# Nanobody mutations against an archaeal DUF5611 protein

The target was a DUF5611 domain-containing protein from Archaea. Its site combined helical surfaces with neighbouring strands and loops.

Target sequence: MREYPIKKNHRIDDEMLHSLMKEIFGNVSREGDFLVSSYGSLDVIRVKFSGKNLLVETSSNNKKELYQETISRYNNFIERATGYSAKERKKLLTKI

Starting nanobody: EVQLVESGGGLVQAGGSLRLSCVASGITLVNGENAWYRQPPGNERDWVATIYDDLTFYADSVKGRFTVSRDNAKNTLYLQMNSLEPEDTATYYCWDFEKKIWGQGTLVTVSS

The predicted pose of the binder on its target:
Amino acid sequence: MREYPIKKNHRIDDEMLHSLMKEIFGNVSREGDFLVSSYGSLDVIRVKFSGKNLLVETSSNNKKELYQETISRYNNFIERATGYSAKERKKLLTKI
Amino acid sequence: EVQLVESGGGLVQAGGSLRLSCVASGITLVNGENAWYRQPPGNERDWVATIYDDLTFYADSVKGRFTVSRDNAKNTLYLQMNSLEPEDTATYYCWDFEKKIWGQGTLVTVSS
């Protein structure tokens, strides 16, 4: 389970998150407080808001041939959901 | 200069465990896409596991026995190998997808 900070002034609400998951992963359902999708090498992508962060939980499968496309889609999702690119998130984790 | 250096290989009995390390210099592995491959004697280099951010993916032959991980503070990729079998005998290589470089490899020999 991973928390991703949402960029200051990036606007995302529950309806927008639902629509985004449907667009990027091609499916979305609701399970309690979580929105849940599956795509490629990820059997489960569970997402909810956690304060100013996005909480994401994933479960992988063994479909080797799909994981590169899965990573690409996952990155696109996180960037559009949070406003931070993969490069920006890497910079946030590499300290001063 | 970007460099990946594997270590931790050796001779181990079937059923045993080893932890391989891949230390990176000239590049940060934080949130990166990195993989372990292996080349059994006289065979092609086979994919073993990939880590991207906190996502992990495994070949069917090693799932449940091997674990890939990364220590950001040490800029090091790990492969924990449990329940080793003679078929796991190979030279193990780490790979960086961004720079497209290999390490020099570390030999693991599993005896029956």

Numbering is sequential along each chain, not an antibody scheme. Initially, the binder's CDR2 reached from target Arg2 and Tyr4, past Leu42, to the helix bearing Tyr67, Ile71, Tyr74 and Asn75. CDR1 met target Gln68, Lys90, Leu93 and Thr94.

All structures and effects on binding were computed, not measured. Each variant was made from, and compared with, the best design so far, called the template.

## 1. Tyr52 to Lys, Asp54 to Ile

This CDR2 variant was predicted to engage the target far less strongly than the template did. Binder Tyr52 had rested against target Ile71 and hydrogen-bonded to Asn75, while binder Asp54 paired with target Arg2. The variant could not be placed reliably. Extra net positive charge may have suited this basic site poorly.

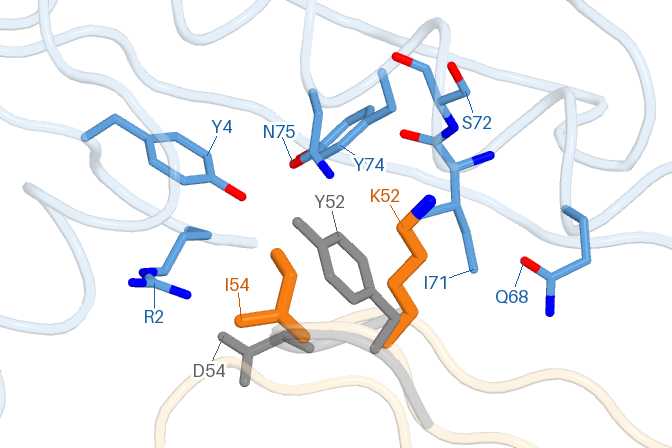
Tyr52 to Lys and Asp54 to Ile laid onto the template's pose, with old side chains gray, new ones orange and target residues, including Arg2, Ile71 and Asn75, blue. Dashes in these pictures mark polar contacts in a single prediction; the text counts only contacts that most of the models share.

## 2. Asn31 to Arg, Tyr52 to Phe, Phe97 to Trp

The computed verdict on these mutations was destabilizing for binding. Binder Asn31 (CDR1) had grazed target Arg2, Arg89 and Lys90, and binder Phe97 (CDR3) had brushed target Tyr67 and Gln68. No dependable pose emerged, so charge repulsion and loss of Tyr52's hydroxyl remained only possible causes.

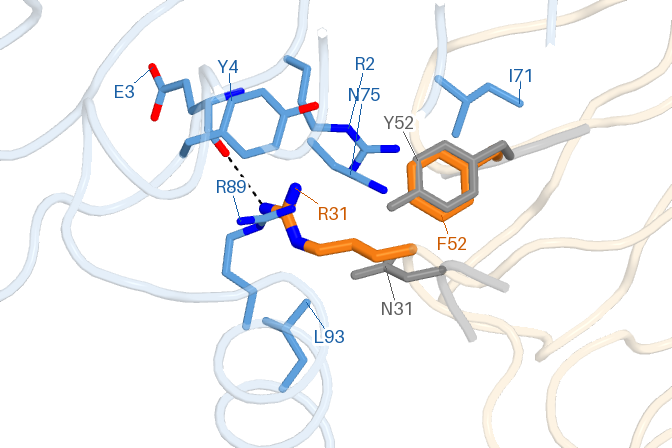
Asn31 to Arg and Tyr52 to Phe, with target Arg2, Ile71, Asn75 and Arg89.

## 3. Glu33 to Gln, Asp54 to Met

This variant gained predicted affinity and became the template. In CDR1, Gln33 kept the hydrogen bond to target Gln68 and added contact with Ile71. Binder Met54 traded a salt bridge with target Arg2 for packing against Arg2, Glu57 and Thr58. Either mutation could have supplied the gain.

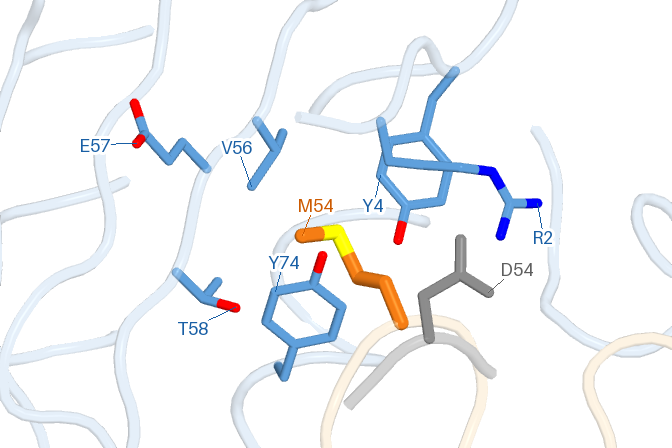
Asp54 to Met, with target Arg2, Glu57 and Thr58.

## 4. Val30 to Ile, Asp53 to Glu

As modelled, this variant bound about as strongly as the template, which was retained. In CDR1, Ile30 covered target Leu93 and Thr94 as valine had. In CDR2, Glu53 kept the hydrogen bond to target Tyr4 but paired with Arg89 instead of Arg2, plausibly an even exchange.

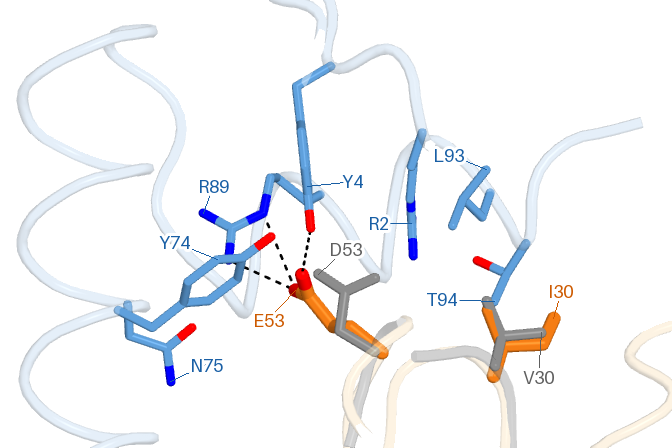
Val30 to Ile and Asp53 to Glu, with target Arg2, Tyr4, Arg89 and Leu93.

## 5. Asp53 to Gln

This mutation was predicted to be severely destabilizing for binding. Binder Asp53 had held target Arg2 by a salt bridge and Tyr4 by a hydrogen bond; with glutamine, the binder's placement became uncertain. Since the similarly sized glutamate had been tolerated, the negative charge was probably what mattered.

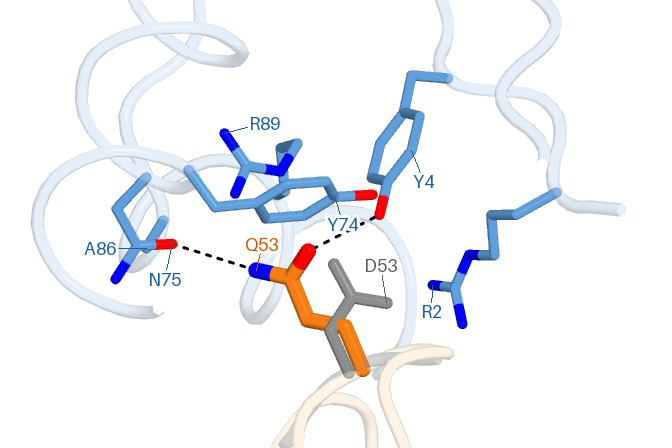
Asp53 to Gln, with target Arg2, Tyr4 and Arg89.

## 6. Tyr52 to Ser

The serine variant roughly kept its predicted affinity and was not adopted. Binder Ser52 still touched target Ile71 but lost Asn75. New contacts may have compensated: binder Asp53 paired with target Arg89, and binder Leu55 reached target Ile71.

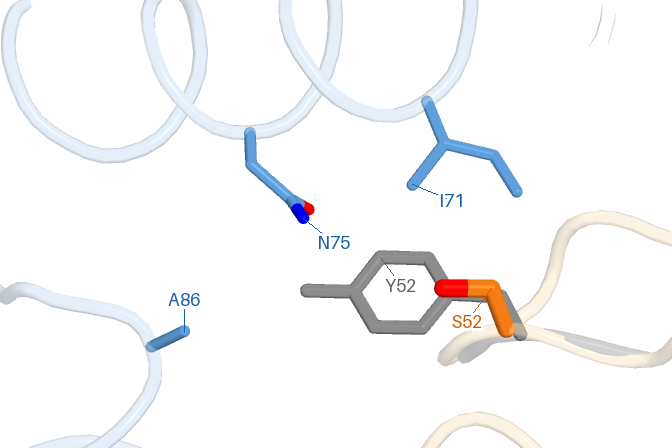
Tyr52 to Ser, with target Ile71, Asn75 and Ala86.

## 7. Val30 to Pro

The proline variant was expected to engage the target about as strongly as the template, which stayed. Like valine, Pro30 lay against target Leu93 and Thr94, and binder Asn31 now leaned on Leu93 too. This patch seemed to accept several nonpolar shapes.

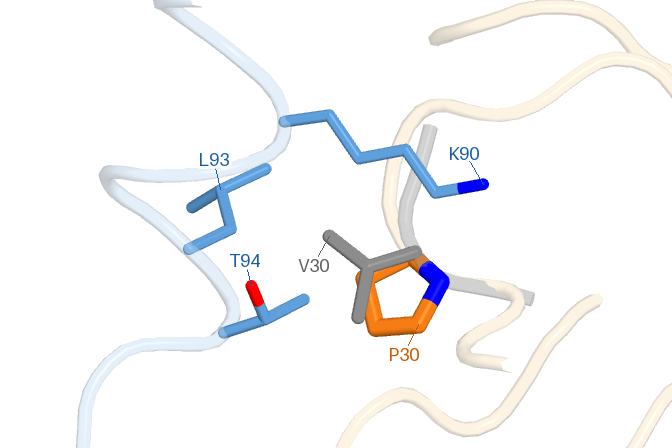
Val30 to Pro, with target Lys90, Leu93 and Thr94.

## 8. Asn31 to Ile

This mutation was computed to stabilize binding and was carried forward. Binder Asn31 had hydrogen-bonded to target Arg2, whereas isoleucine nestled against Arg89, Lys90 and Leu93. The hydrocarbon stems of arginine and lysine, together with leucine, probably offered it a nonpolar surface. Elsewhere, binder Asp53 gained a salt bridge to target Arg89, while binder Asp60 released target Asn62.

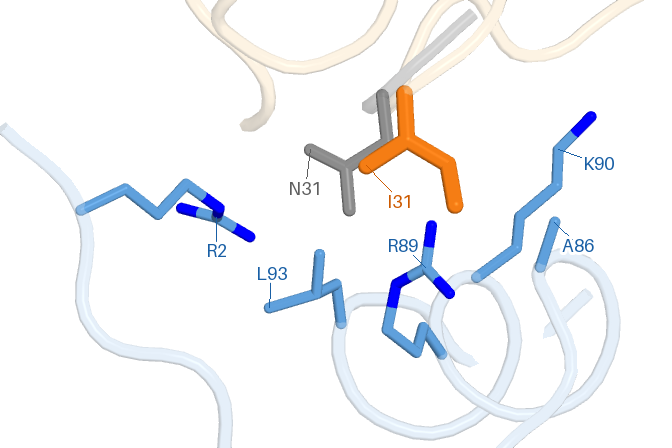
Asn31 to Ile, with target Arg2, Arg89, Lys90 and Leu93.

## 9. Ile31 to Thr, Phe57 to Leu, Phe97 to Tyr

This variant lost much predicted affinity. Binder Thr31 only skimmed the patch isoleucine had covered. In CDR2, Leu57 kept target Tyr67 but exchanged Ser41 and Ile71 for Asn62 and Lys64, and binder Tyr97 made no lasting contact. New backbone hydrogen bonds apparently could not offset these changes and the loss of the bonds from binder Thr50 and Asp53 to target Tyr67 and Arg89, respectively.

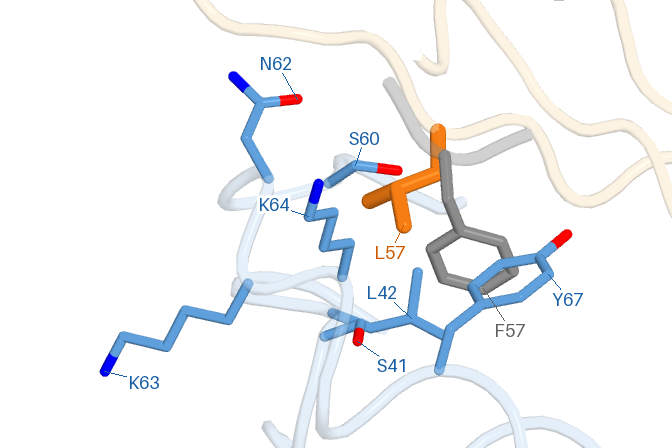
Phe57 to Leu, with target Ser41, Asn62, Lys64 and Tyr67.

## 10. Leu55 to Phe

This CDR2 variant was modelled as binding far less strongly than the template. Phenylalanine met target Leu42, Thr58 and Tyr74, as leucine had. However, binder Asp53 lost its bridge to target Arg89, and binder Thr56 its backbone hydrogen bond to target Ser60, suggesting that the bulkier ring displaced the loop.

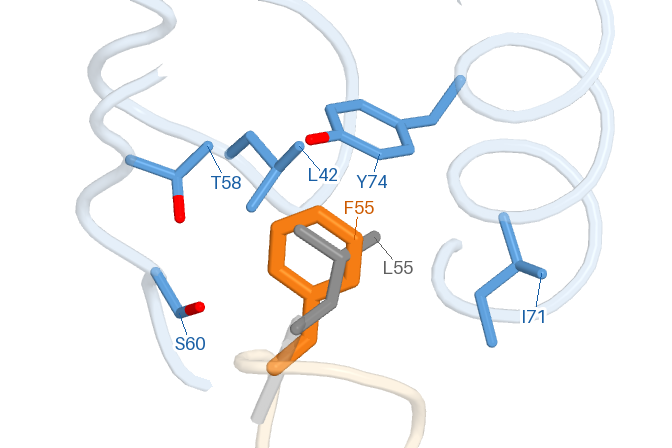
Leu55 to Phe, with target Leu42, Thr58, Ser60 and Tyr74.

## 11. Met54 to Gln

The predicted effect was stabilizing for binding, and this variant became the template. Both side chains lay against target Arg2, so the contacts did not explain the gain. A polar amide may simply suit that charged neighbour better.

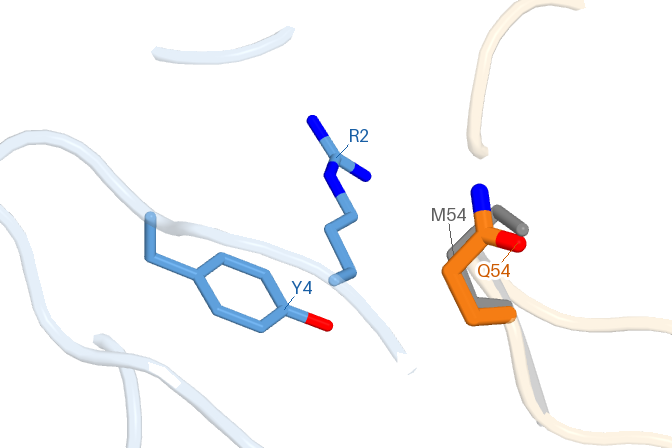
Met54 to Gln, with target Arg2 and Tyr4.

## 12. Tyr52 to Asp, Lys99 to Asn

Predicted affinity fell with this pair. Binder Asp52 retained target Ile71 but lost Asn75, while CDR3 position 99 had no persistent contact before or after. Serine had lost Asn75 without penalty, so a second acid beside binder Asp53, or an indirect effect of Asn99, may have been responsible.

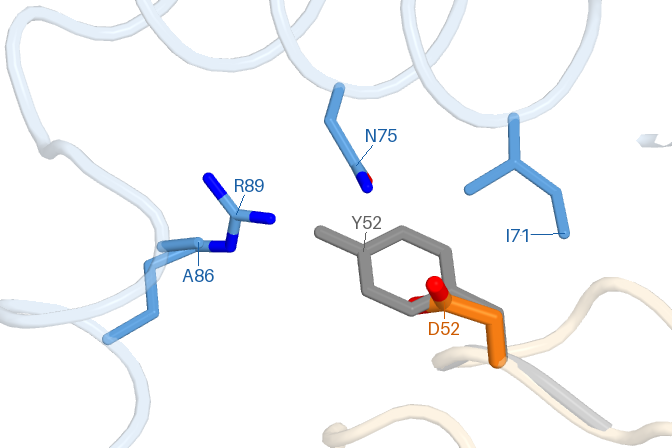
Tyr52 to Asp, with target Ile71, Asn75 and Arg89.

## 13. Leu55 to Glu

The glutamate variant was predicted to engage the target much more weakly than the template did. No trustworthy pose was found. Leucine had sat among target Leu42, Thr58 and Tyr74, a largely nonpolar pocket where burying a charge would probably be costly.

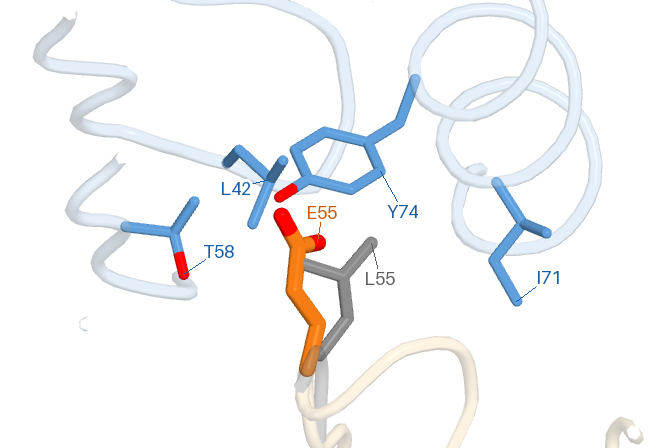
Leu55 to Glu laid onto the template's pose, with target Leu42, Thr58 and Tyr74.

## 14. Leu55 to Met

The computed verdict was strongly destabilizing for binding. Methionine kept target Leu42 and Tyr74 but lost Thr58. Binder Gln54 gained a hydrogen bond to the backbone of target Arg2, yet binder Asp53 again lost target Arg89. Hydrophobicity alone seemed insufficient without leucine's branched shape.

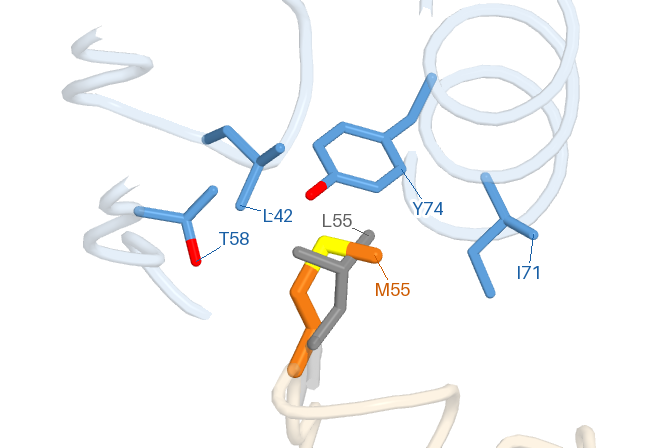
Leu55 to Met, with target Leu42, Thr58 and Tyr74.

## 15. Val30 to Thr, Thr50 to Phe, Leu55 to Val

This variant suffered a large loss of predicted affinity. Binder Thr30 preserved valine's contacts. In CDR2, Phe50 touched target Tyr67 and Ile71 but gave up threonine's hydrogen bond to Tyr67. The shorter Val55 missed target Thr58, and binder Asp53 lost target Arg89. Earlier variants made position 55 a likely contributor, though it was not isolated here.

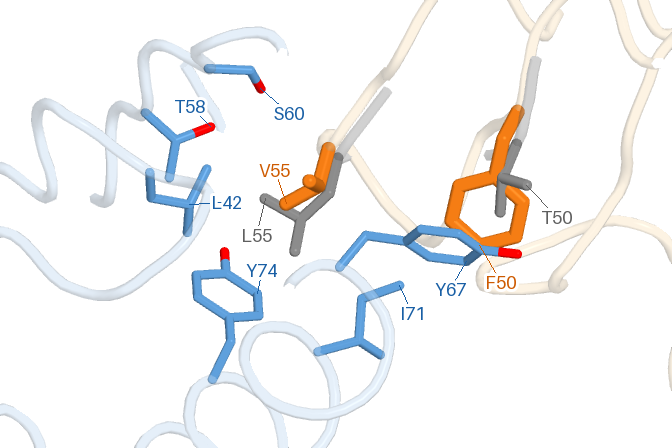
Thr50 to Phe and Leu55 to Val, with target Leu42, Thr58, Tyr67 and Tyr74.

## 16. Leu29 to Ile, Tyr52 to Asn, Phe97 to His

This variant was predicted to bind more strongly than the template and replaced it. Binder Asn52 preserved tyrosine's contact with target Ile71 and hydrogen bond to Asn75 using a smaller side chain. CDR1 position 29 still had no stable contact, binder His97 only grazed target Gln68, and binder Ile31 added target Ala86. No single mutation could be credited.

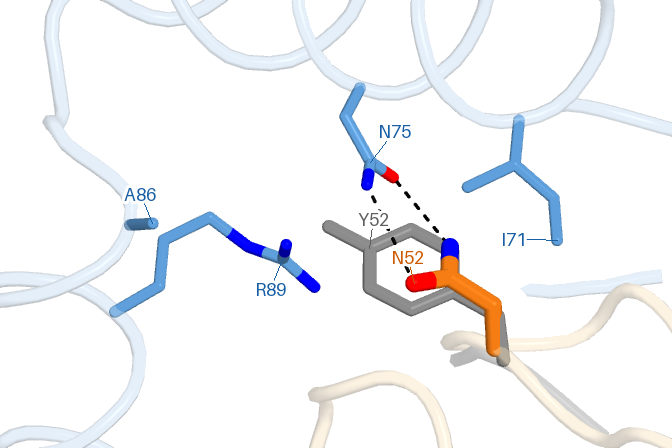
Tyr52 to Asn, with target Ile71, Asn75 and Ala86.

## What the target wants from a binder

Variant 16 was the best overall, with a confidently modelled interface and far better predicted binding than the start. It carried Leu29 to Ile, Asn31 to Ile, Glu33 to Gln, Tyr52 to Asn, Asp54 to Gln and Phe97 to His.

Final nanobody: EVQLVESGGGLVQAGGSLRLSCVASGITIVIGQNAWYRQPPGNERDWVATINDQLTFYADSVKGRFTVSRDNAKNTLYLQMNSLEPEDTATYYCWDHEKKIWGQGTLVTVSS

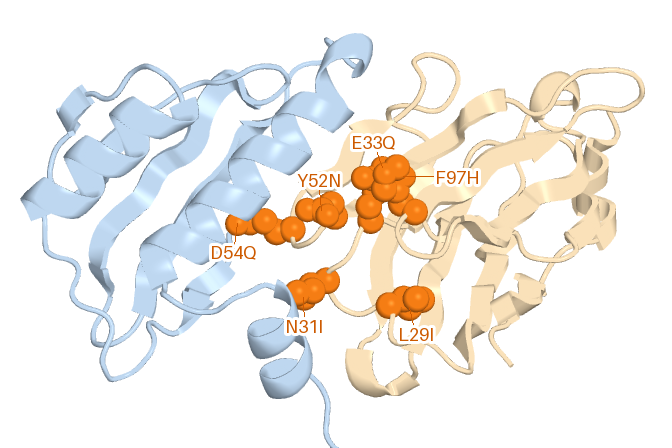
The final complex, with the target pale blue, the binder pale orange and side chains that differ from the start as orange spheres.

The predictions favored an interface anchored by CDR2, with leucine at binder position 55 against target Leu42, Thr58 and Tyr74, and an acid at binder position 53 facing target Arg2, Tyr4 and Arg89. They preferred glutamine to methionine at binder position 54, where it ultimately hydrogen-bonded to target Tyr4, Tyr74 and the backbones of Met1 and Val56. Binder position 52 accepted uncharged hydrogen-bonding residues: tyrosine, serine or asparagine.

In CDR1, they favored isoleucine at 31 against target Arg89, Lys90 and Leu93, and tolerated valine, isoleucine or proline at 30. Binder Gln33, Trp47, Thr50 and Phe57 together covered target Tyr67, Gln68 and Ile71, although none was tested alone.

The predictions argued most clearly against neutralizing binder Asp53 or replacing Leu55, even with another hydrophobic residue. Charges at binder position 52 also looked unfavorable, but were tried only alongside other mutations.